# Redesigning a minibinder against a single-stranded DNA-binding protein

The target is the single-stranded DNA-binding protein from Intestinibaculum porci.

Target sequence: MNSVQLIGNIATDLTLSKTQNGKDVVRFLLAVNFRDHADFIPVEAWNNLALNVHQYCQKGSKIAVVGYLHQYNTMEEEKRHLHIRVVAMQVDFLSPHVNDILDDEWSDEAEE

Starting binder sequence: GILRRILEVPALIPLYVMRFIVEAVAGSFKGVDFKSVVRQEGDIIRVVLEADSRQASDATMDEAIRQIRKNYESVVEAAEAARGRN

Modelled complex:
Amino acid sequence: MNSVQLIGNIATDLTLSKTQNGKDVVRFLLAVNFRDHADFIPVEAWNNLALNVHQYCQKGSKIAVVGYLHQYNTMEEEKRHLHIRVVAMQVDFLSPHVNDILDDEWSDEAEE
Amino acid sequence: GILRRILEVPALIPLYVMRFIVEAVAGSFKGVDFKSVVRQEGDIIRVVLEADSRQASDATMDEAIRQIRKNYESVVEAAEAARGRN
Repeated sequence: MNSVQLIGNIATDLTLSKTQNGKDVVRFLLAVNFRDHADFIPVEAWNNLALNVHQYCQKGSKIAVVGYLHQYNTMEEEKRHLHIRVVAMQVDFLSPHVNDILDDEWSDEAEE
Repeated sequence: GILRRILEVPALIPLYVMRFIVEAVAGSFKGVDFKSVVRQEGDIIRVVLEADSRQASDATMDEAIRQIRKNYESVVEAAEAARGRN
């Protein structure tokens, strides 16, 4: 069993890329809040899901991700680095575009 | 030849996060095989980005660095917001 469920806000720009095999991919960091800090979880979405995330989301969007952990390695000159990322199988968009920016918290709208 | 760029930023995010940003940005440039080294040196994260000049131009290198910096700044902002600063 390899299953991950996360809720968080997209913390990086969404750039749609295409692999040499012609597959679409979007890679981003998901900010997952815990108390007074956030964990930044690497997430990637593929193919139709990548297209949907790119089309309907942006930095700051709140989403739910269902997916699985995937291991891969990168090379820095002389060292191999192990990475773990979430491969998204499902994304729910939790932040529809509404005027939910409530920055004006004047305790009282004083007179003019 | 080899085109090279260096980006140095305050070490305000974990190193694995910066490595992810660099890899994600590098992968978005079709036809360019970037090589990167990301290290933390004290209070600074240093990114060295290289590409073959037959695959990339100076403009390509500058754009990659710009995107890496922009995403670094986005993560720093998100981390600061999560700390509950009023």

Every structure and every outcome described here is computed, not measured at the bench.

## 1. Val38Ile + Asn71Gln

Can two side chains each grow by one carbon without disturbing the interface? The starting design is the first baseline. In it, the backbone of Val38, on strand 2, hydrogen-bonds to target Glu76. Asn71, on helix 2, packs against target Thr12 and hydrogen-bonds to the backbone of Asp13.

The variant is predicted to bind worse, so the baseline stays. Both hydrogen bonds survive, but Ile21 loses its packing on target Leu29 and Lys70 its packing on Asp13. Perhaps the added bulk shifts the fit slightly; the two substitutions cannot be separated.

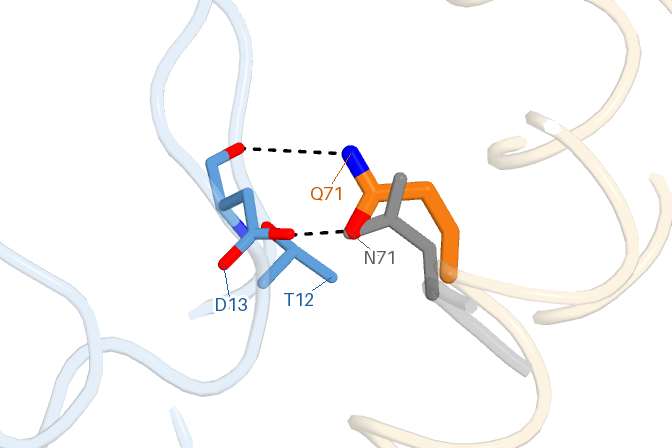
Asn71Gln beside target residues Thr12 and Asp13, with the old side chain gray, the new one orange and the target blue. In every panel, a dashed line is a polar contact in that particular model; the text counts only contacts that most of the models share.

## 2. Ile21Tyr + Glu23Gln

What if helix 1 trades a greasy residue for an aromatic one, and an acid for its neutral counterpart? In the baseline, Ile21 packs on target Leu29, while Glu23 only grazes Thr74.

This pair is predicted to destabilize the complex strongly, and the baseline is unchanged. The variant's interface is not modelled reliably enough to read new contacts. Tyrosine's larger, more polar side chain may simply suit the space near Leu29 poorly.

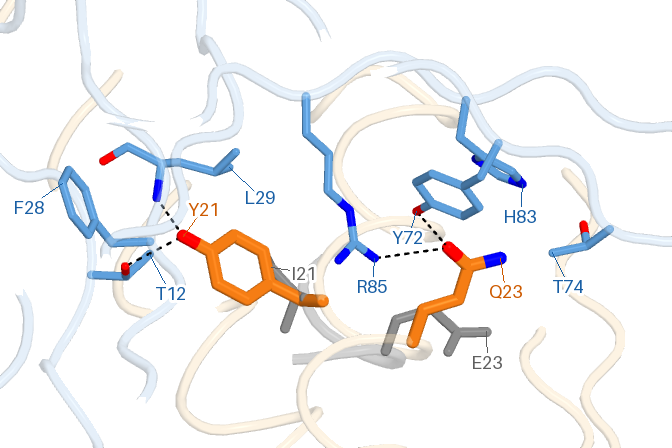
Ile21Tyr and Glu23Gln near target residues Leu29, Tyr72 and Arg85.

## 3. Arg19Tyr + Ala79Leu

Does the interface need a positive charge at position 19, and is there room for more bulk at 79? Arg19, on helix 1, forms a salt bridge with target Glu76 and packs on His83. Ala79, on helix 2, rests against Phe40.

The combination is computed to be highly unfavorable, and it is dropped. Again the modelled interface is too uncertain to describe. One plausible factor is charge: tyrosine cannot replace arginine's pairing with Glu76.

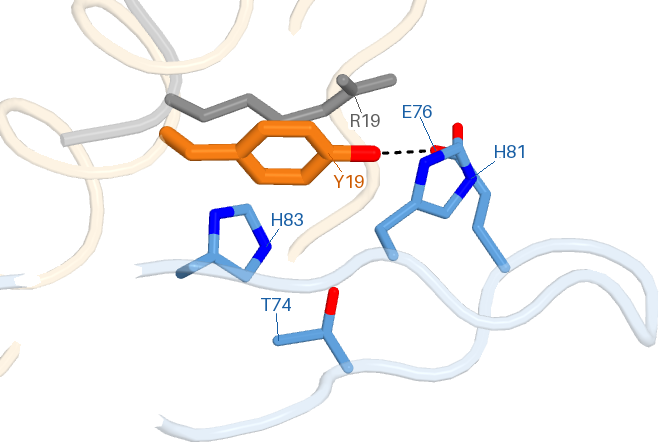
Arg19Tyr near target residues Glu76, His81 and His83.

## 4. Ser28Leu + Ser74Val

Could two serines be exchanged for hydrophobic residues? Ser28, on helix 1, packs on target Thr15. Ser74, on helix 2, hydrogen-bonds to Lys59 and packs along it.

The prediction is a large loss of binding, so both serines remain. No dependable contacts emerge for the replacements. Valine cannot make serine's hydrogen bond, which may contribute, although Ser28Leu could matter as much.

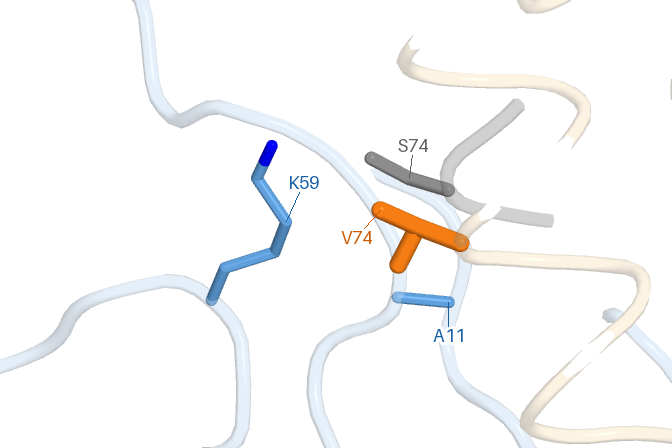
Ser74Val near target residues Ala11 and Lys59.

## 5. Arg19Lys + Val38Ile

If charge is what counts at position 19, will lysine do? The baseline has Arg19 paired with target Glu76 and packed on His83, and the backbone of Val38 hydrogen-bonded to the same Glu76.

The variant is predicted to bind worse and is not kept. Neither new residue holds a steady contact with the target, and Ile21 loses Leu29. Lysine keeps the charge but not arginine's broad, flat head group, which may make the pairing harder to hold.

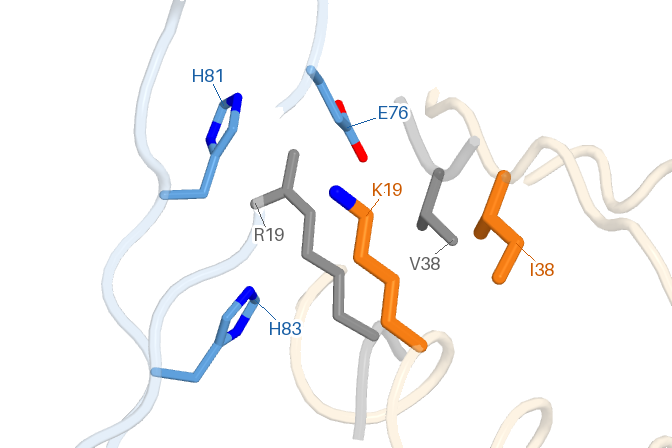
Arg19Lys and Val38Ile near target residues Glu76, His81 and His83.

## 6. Ala78Leu

How much side chain fits at position 78? Ala78 sits on helix 2 and packs on target Phe40.

This single substitution is predicted to destabilize the complex, so alanine stays. Leu78 does reach further, touching Ala11 as well as Phe40. Meanwhile the Val38 backbone loses its hydrogen bond to Glu76, and Lys70 no longer packs on Asp13. Leucine's shape may gain local contact at the expense of the fit elsewhere.

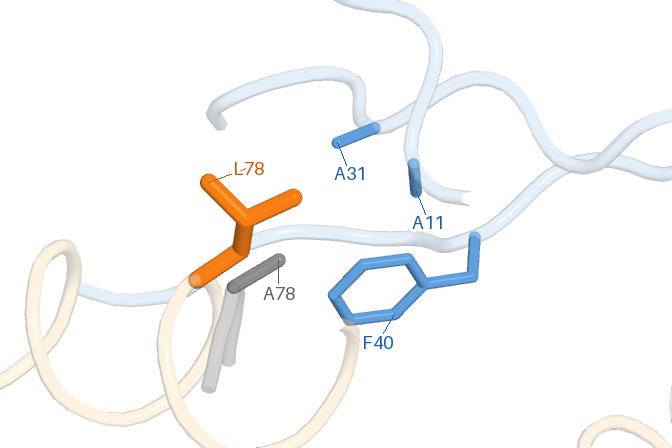
Ala78Leu near target residues Ala11, Ala31 and Phe40.

## 7. Phe20Gln + Ser74Asp

What happens when the interface becomes more polar at two places? Phe20, on helix 1, packs on target Arg27, Phe28, Leu29 and Pro42. Ser74 hydrogen-bonds to Lys59 and packs on it.

Together, these substitutions are computed to be far worse, and neither is adopted. Gln20 keeps Leu29 and Pro42 and gains a hydrogen bond to Tyr72, while Asp74 forms a salt bridge with Lys59 but sits near the like-charged Asp13. Losing an aromatic side chain from a largely hydrophobic patch is a likely cost, though the pair leaves its share unknown.

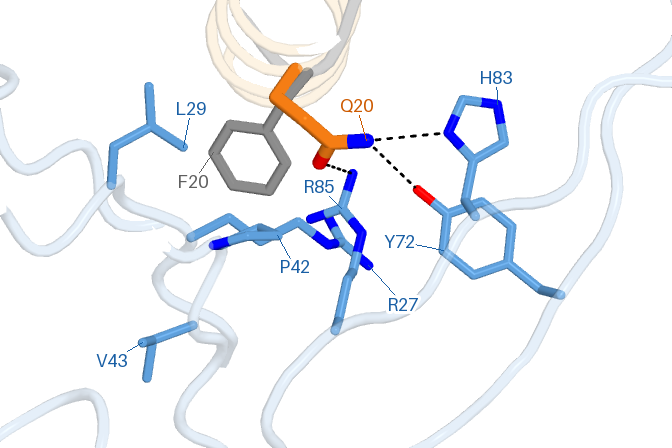
Phe20Gln near target residues Arg27, Leu29, Pro42 and Tyr72.

## 8. Tyr16Phe + Ser74Ala

How much do two hydroxyl groups matter? On helix 1, the side chain of Tyr16 hydrogen-bonds to the backbone of target Phe40; on helix 2, Ser74 bonds to Lys59.

Without them, the complex is predicted to be less stable, and the baseline holds. Phe16 only brushes Phe40 and His83, and Ala74 is just as loosely placed beside Ala11 and Lys59. Phe20 adds packing on Arg85. The two lost hydrogen bonds offer a simple explanation, but not a way to rank them.

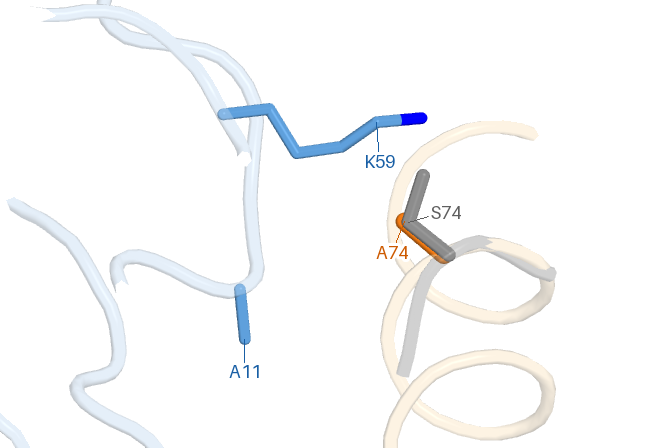
Ser74Ala near target residues Ala11 and Lys59.

## 9. Tyr16Gln + Asn86Gln

Can a different polar side chain take over at position 16? Tyr16 makes its hydrogen bond to the Phe40 backbone, while Asn86, in the loop at the chain's end, has no steady contact.

The variant is predicted to bind better and becomes the new baseline. Gln16 hydrogen-bonds to the backbone of target Leu82 instead, Gln86 still touches nothing steadily, and Val17 now packs on Leu29 and Phe40. That extra packing may help, but credit cannot be divided between the substitutions.

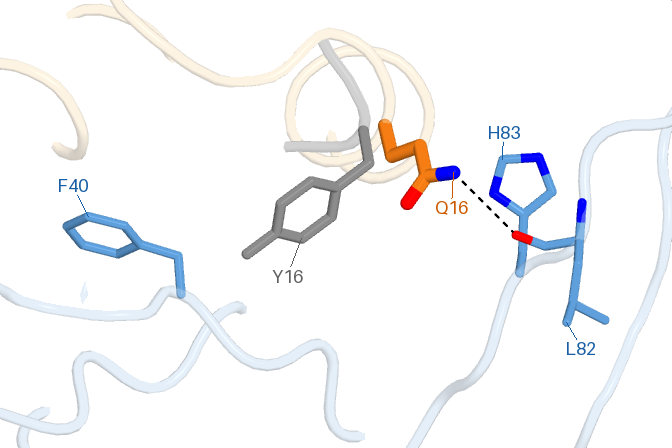
Tyr16Gln near target residues Phe40, Leu82 and His83.

## 10. Arg39Ile

Is the charge on strand 2 worth keeping? Arg39 forms a salt bridge with target Glu77.

Replacing it is predicted to weaken binding, so Arg39 remains. Ile39 has no steady contact with the target. Here the substitution stands alone, and the likely reason is direct: isoleucine has no charge with which to pair Glu77.

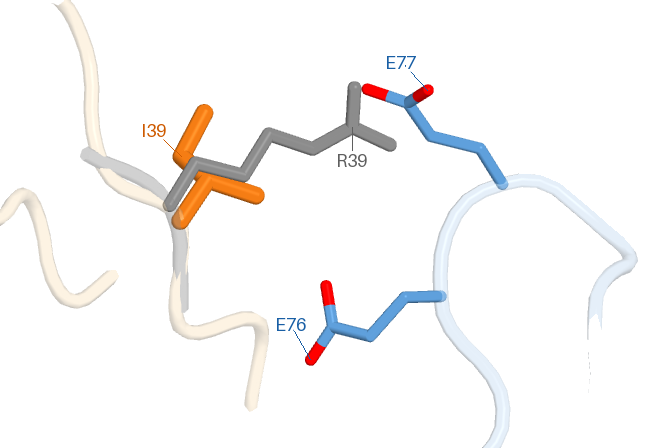
Arg39Ile near target residues Glu76 and Glu77.

## 11. Ala78Ile

Would a branched side chain behave differently from leucine at position 78? The baseline still has Ala78 there, packed on target Phe40.

Isoleucine is computed to be favorable, and the baseline now includes it. Ile78 packs on Ala11 and Phe40, the same pair Leu78 reached, while Ser74 switches its hydrogen bond from Lys59 to the backbone of Ala11. Since leucine is the same size, side-chain shape may matter more than bulk, although the two were tried in different baselines.

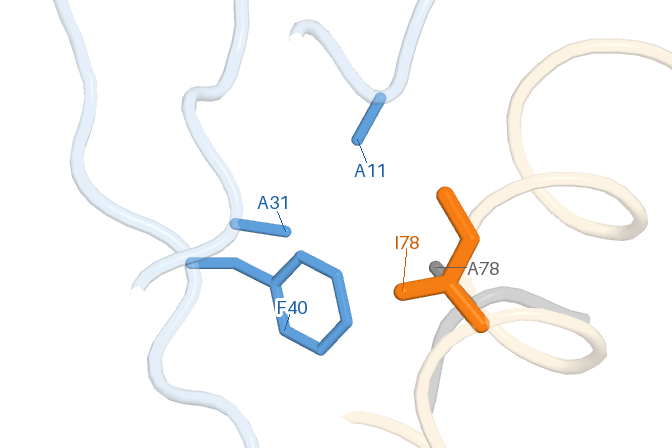
Ala78Ile near target residues Ala11, Ala31 and Phe40.

## 12. Gln16Tyr + Val17Ala

What if tyrosine returns to position 16 while its neighbor shrinks? Gln16 now lies only lightly against target Leu82 and His83, and Val17 packs on Phe40.

The pair is predicted to stabilize the complex, and both substitutions are carried forward. Tyr16 regains its hydrogen bond to the Phe40 backbone and also packs on Pro42, while Ala17 merely skims Leu29. Elsewhere, Glu23 forms a salt bridge with Arg27 and Asn71 packs on Asp13. A smaller residue 17 may leave tyrosine more room, but neither change is tested alone.

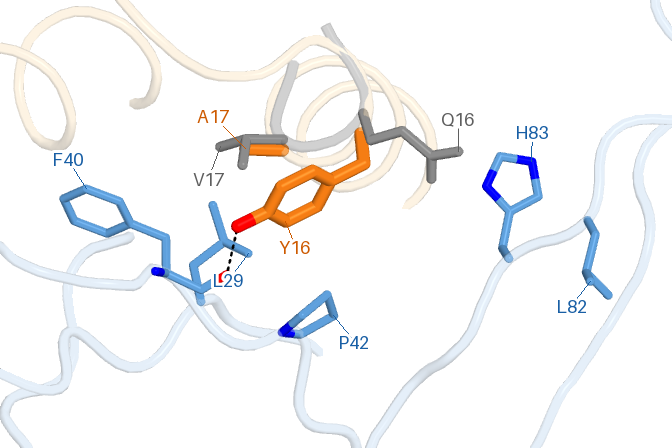
Gln16Tyr and Val17Ala near target residues Leu29, Phe40, Pro42 and Leu82.

## 13. Ser74Tyr + Ala79Leu

Can helix 2 carry two larger side chains? Ser74 hydrogen-bonds to the backbone of target Ala11 and packs on Lys59; Ala79 packs on Phe40.

The variant is predicted to bind far worse, leaving the baseline as it was. Tyr74 packs on Ala11 and Lys59, and Leu79 keeps Phe40. Yet Arg19 loses its salt bridge with Glu76, Tyr16 leaves Pro42 and Ile21 leaves Leu29. Local contact seems to be bought with crowding that disturbs helix 1.

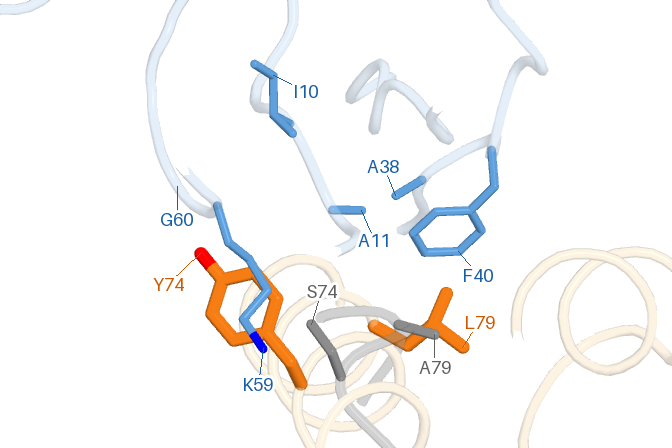
Ser74Tyr and Ala79Leu near target residues Ala11, Phe40 and Lys59.

## 14. Val37His + Ser74Gln

Do longer or more polar groups suit these two edges of the interface? Val37, on strand 2, packs on target Glu76, and Ser74 touches Ala11 and Lys59 as before.

The outcome is a predicted loss of binding, so neither is retained. His37 still packs on Glu76; Gln74 still packs on Lys59 but hydrogen-bonds to Asp13 instead of the Ala11 backbone. These contacts do not clearly explain the loss.

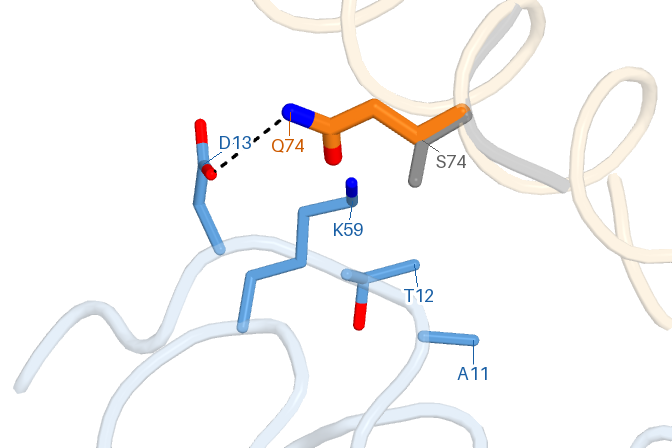
Ser74Gln near target residues Ala11, Asp13 and Lys59.

## 15. Val37Thr + Glu41Asp

How does position 37 take a side chain of similar size but greater polarity? Val37 packs on target Glu76; Glu41, also on strand 2, has no steady contact.

Binding is predicted to stay about the same, and the baseline is kept. Thr37 packs on Glu76 just as valine did, and Asp41 remains without a steady partner. The similar size of threonine and valine fits this neutral result.

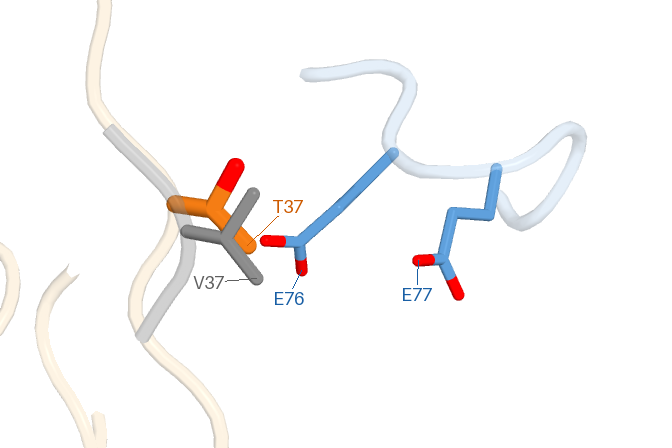
Val37Thr near target residues Glu76 and Glu77.

## 16. Ala17Val + Glu73Asp

Does position 17 want its valine back? Ala17 barely meets target Leu29, and Glu73, on helix 2, has no steady contact.

This variant is predicted to destabilize the complex severely, so Ala17 and Glu73 stay. Val17 makes only light contact with Leu29 and Phe40, while Glu23 loses its salt bridge with Arg27 and Val37 its packing on Glu76. Valine's extra bulk may be unwelcome beside Tyr16, but Glu73Asp could also contribute.

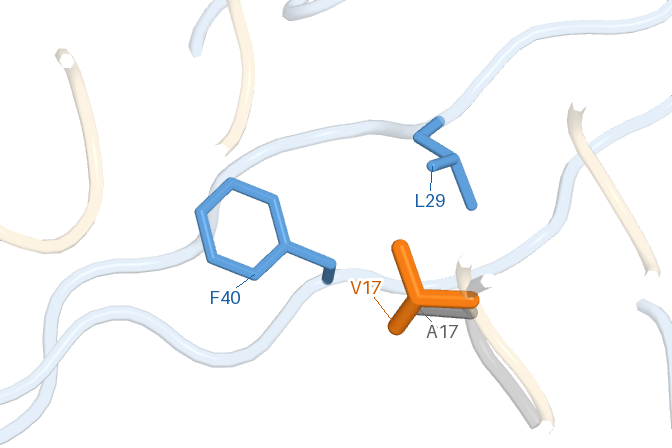
Ala17Val near target residues Leu29 and Phe40.

## 17. Arg19Phe + Ala24Leu

Could hydrophobic packing replace a salt bridge on helix 1? Arg19 pairs with target Glu76, and Ala24 lies lightly against Thr15 and Arg27.

The exchange is computed to be strongly unfavorable and is rejected. Phe19 packs on Thr74 and His83, and Leu24 on Arg27. In return, the complex loses Glu23's salt bridge with Arg27, Tyr16's packing on Pro42 and the Gly27 backbone hydrogen bond to Ser17. Phenylalanine also leaves Glu76 without its charged partner, a probable part of the cost.

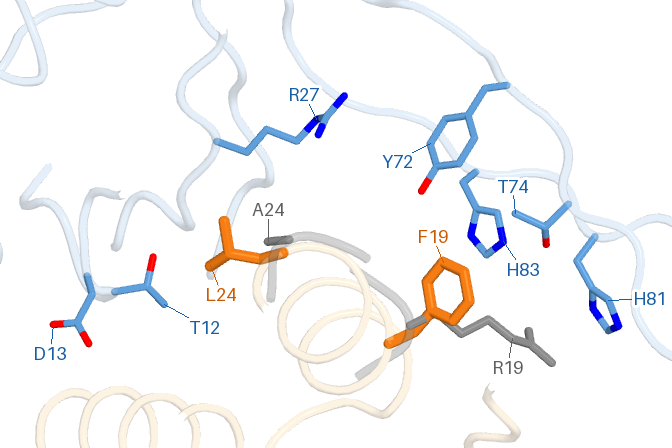
Arg19Phe and Ala24Leu near target residues Arg27, Thr74 and His83.

## 18. Val37Ser

And if position 37 becomes both smaller and more polar? Val37 packs on target Glu76.

On its own, this substitution is predicted to make little difference, and the baseline keeps valine. Ser37 hydrogen-bonds to Glu76, which may make up for the lost packing.

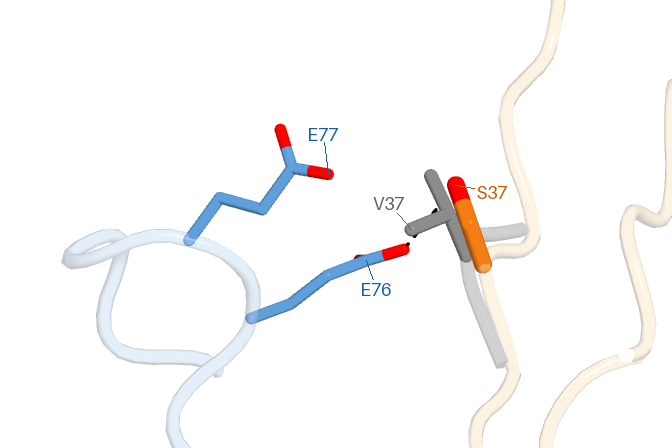
Val37Ser near target residues Glu76 and Glu77.

## 19. Arg19Asn + Phe20Trp

Will a larger aromatic ring improve the hydrophobic patch while a shorter polar residue stands in for arginine? Arg19 pairs with target Glu76; Phe20 packs on Arg27, Phe28, Leu29, Pro42 and Arg85.

The pair is predicted to bind far worse and is set aside. Trp20 keeps most of those neighbors and adds Thr12, but loses Arg85, while Asn19 has no steady contact. Tyr16, Ile21 and Glu23 also lose partners. Asparagine's lack of charge is one likely cost; tryptophan's size may be another.

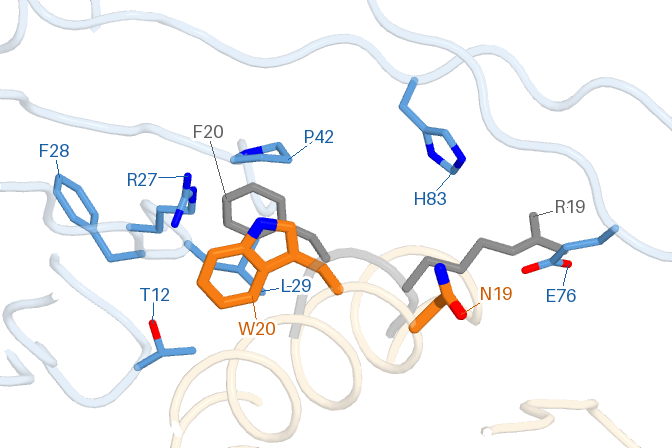
Arg19Asn and Phe20Trp near target residues Arg27, Leu29, Pro42 and Glu76.

## The best design

The best design is the baseline set by Gln16Tyr + Val17Ala. Relative to the start it carries Val17Ala + Ala78Ile + Asn86Gln, with Tyr16 restored, and it is predicted to bind far better.

Best binder sequence: GILRRILEVPALIPLYAMRFIVEAVAGSFKGVDFKSVVRQEGDIIRVVLEADSRQASDATMDEAIRQIRKNYESVVEIAEAARGRQ

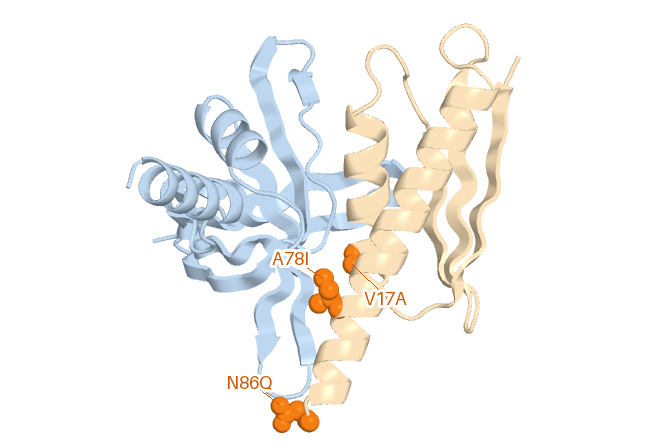
The whole complex, with the target pale blue, the binder pale orange and the side chains that differ from the start shown as orange spheres.

## What this target wants from a binder

The predictions favor a hydrophobic center framed by charges. On helix 1, Phe20 fills the patch around target Arg27, Phe28, Leu29 and Pro42; glutamine and tryptophan both fare far worse there, though always alongside another substitution. Ile21 supports it against Leu29. On helix 2, small Ala79 and branched Ile78 meet Phe40. Isoleucine is favored at 78 and leucine is not, while leucine at 79 appears only in failing pairs.

Around that center, charges should match. Arg39 opposite Glu77 has the clearest support, having been tested alone. Arg19 opposite Glu76 looks equally valuable: tyrosine, lysine, phenylalanine and asparagine all lose, but never in isolation. Glu23 facing Arg27 and Arg85, and Lys70 facing Asp13, follow the same logic.

Position 74 favors a small polar serine near Ala11 and Lys59; every replacement comes in a losing pair. Position 16 is subtler, since both glutamine and tyrosine appear in improving pairs, but the best design combines tyrosine with alanine at 17. Position 37 is forgiving, accepting valine, serine or threonine.

What to avoid, then, is bulk added to helix 2 without regard to shape, and the loss of charges facing Glu76 and Glu77. A new contact is not a gain in itself: several variants add one and are still predicted to bind worse, often as contacts elsewhere disappear.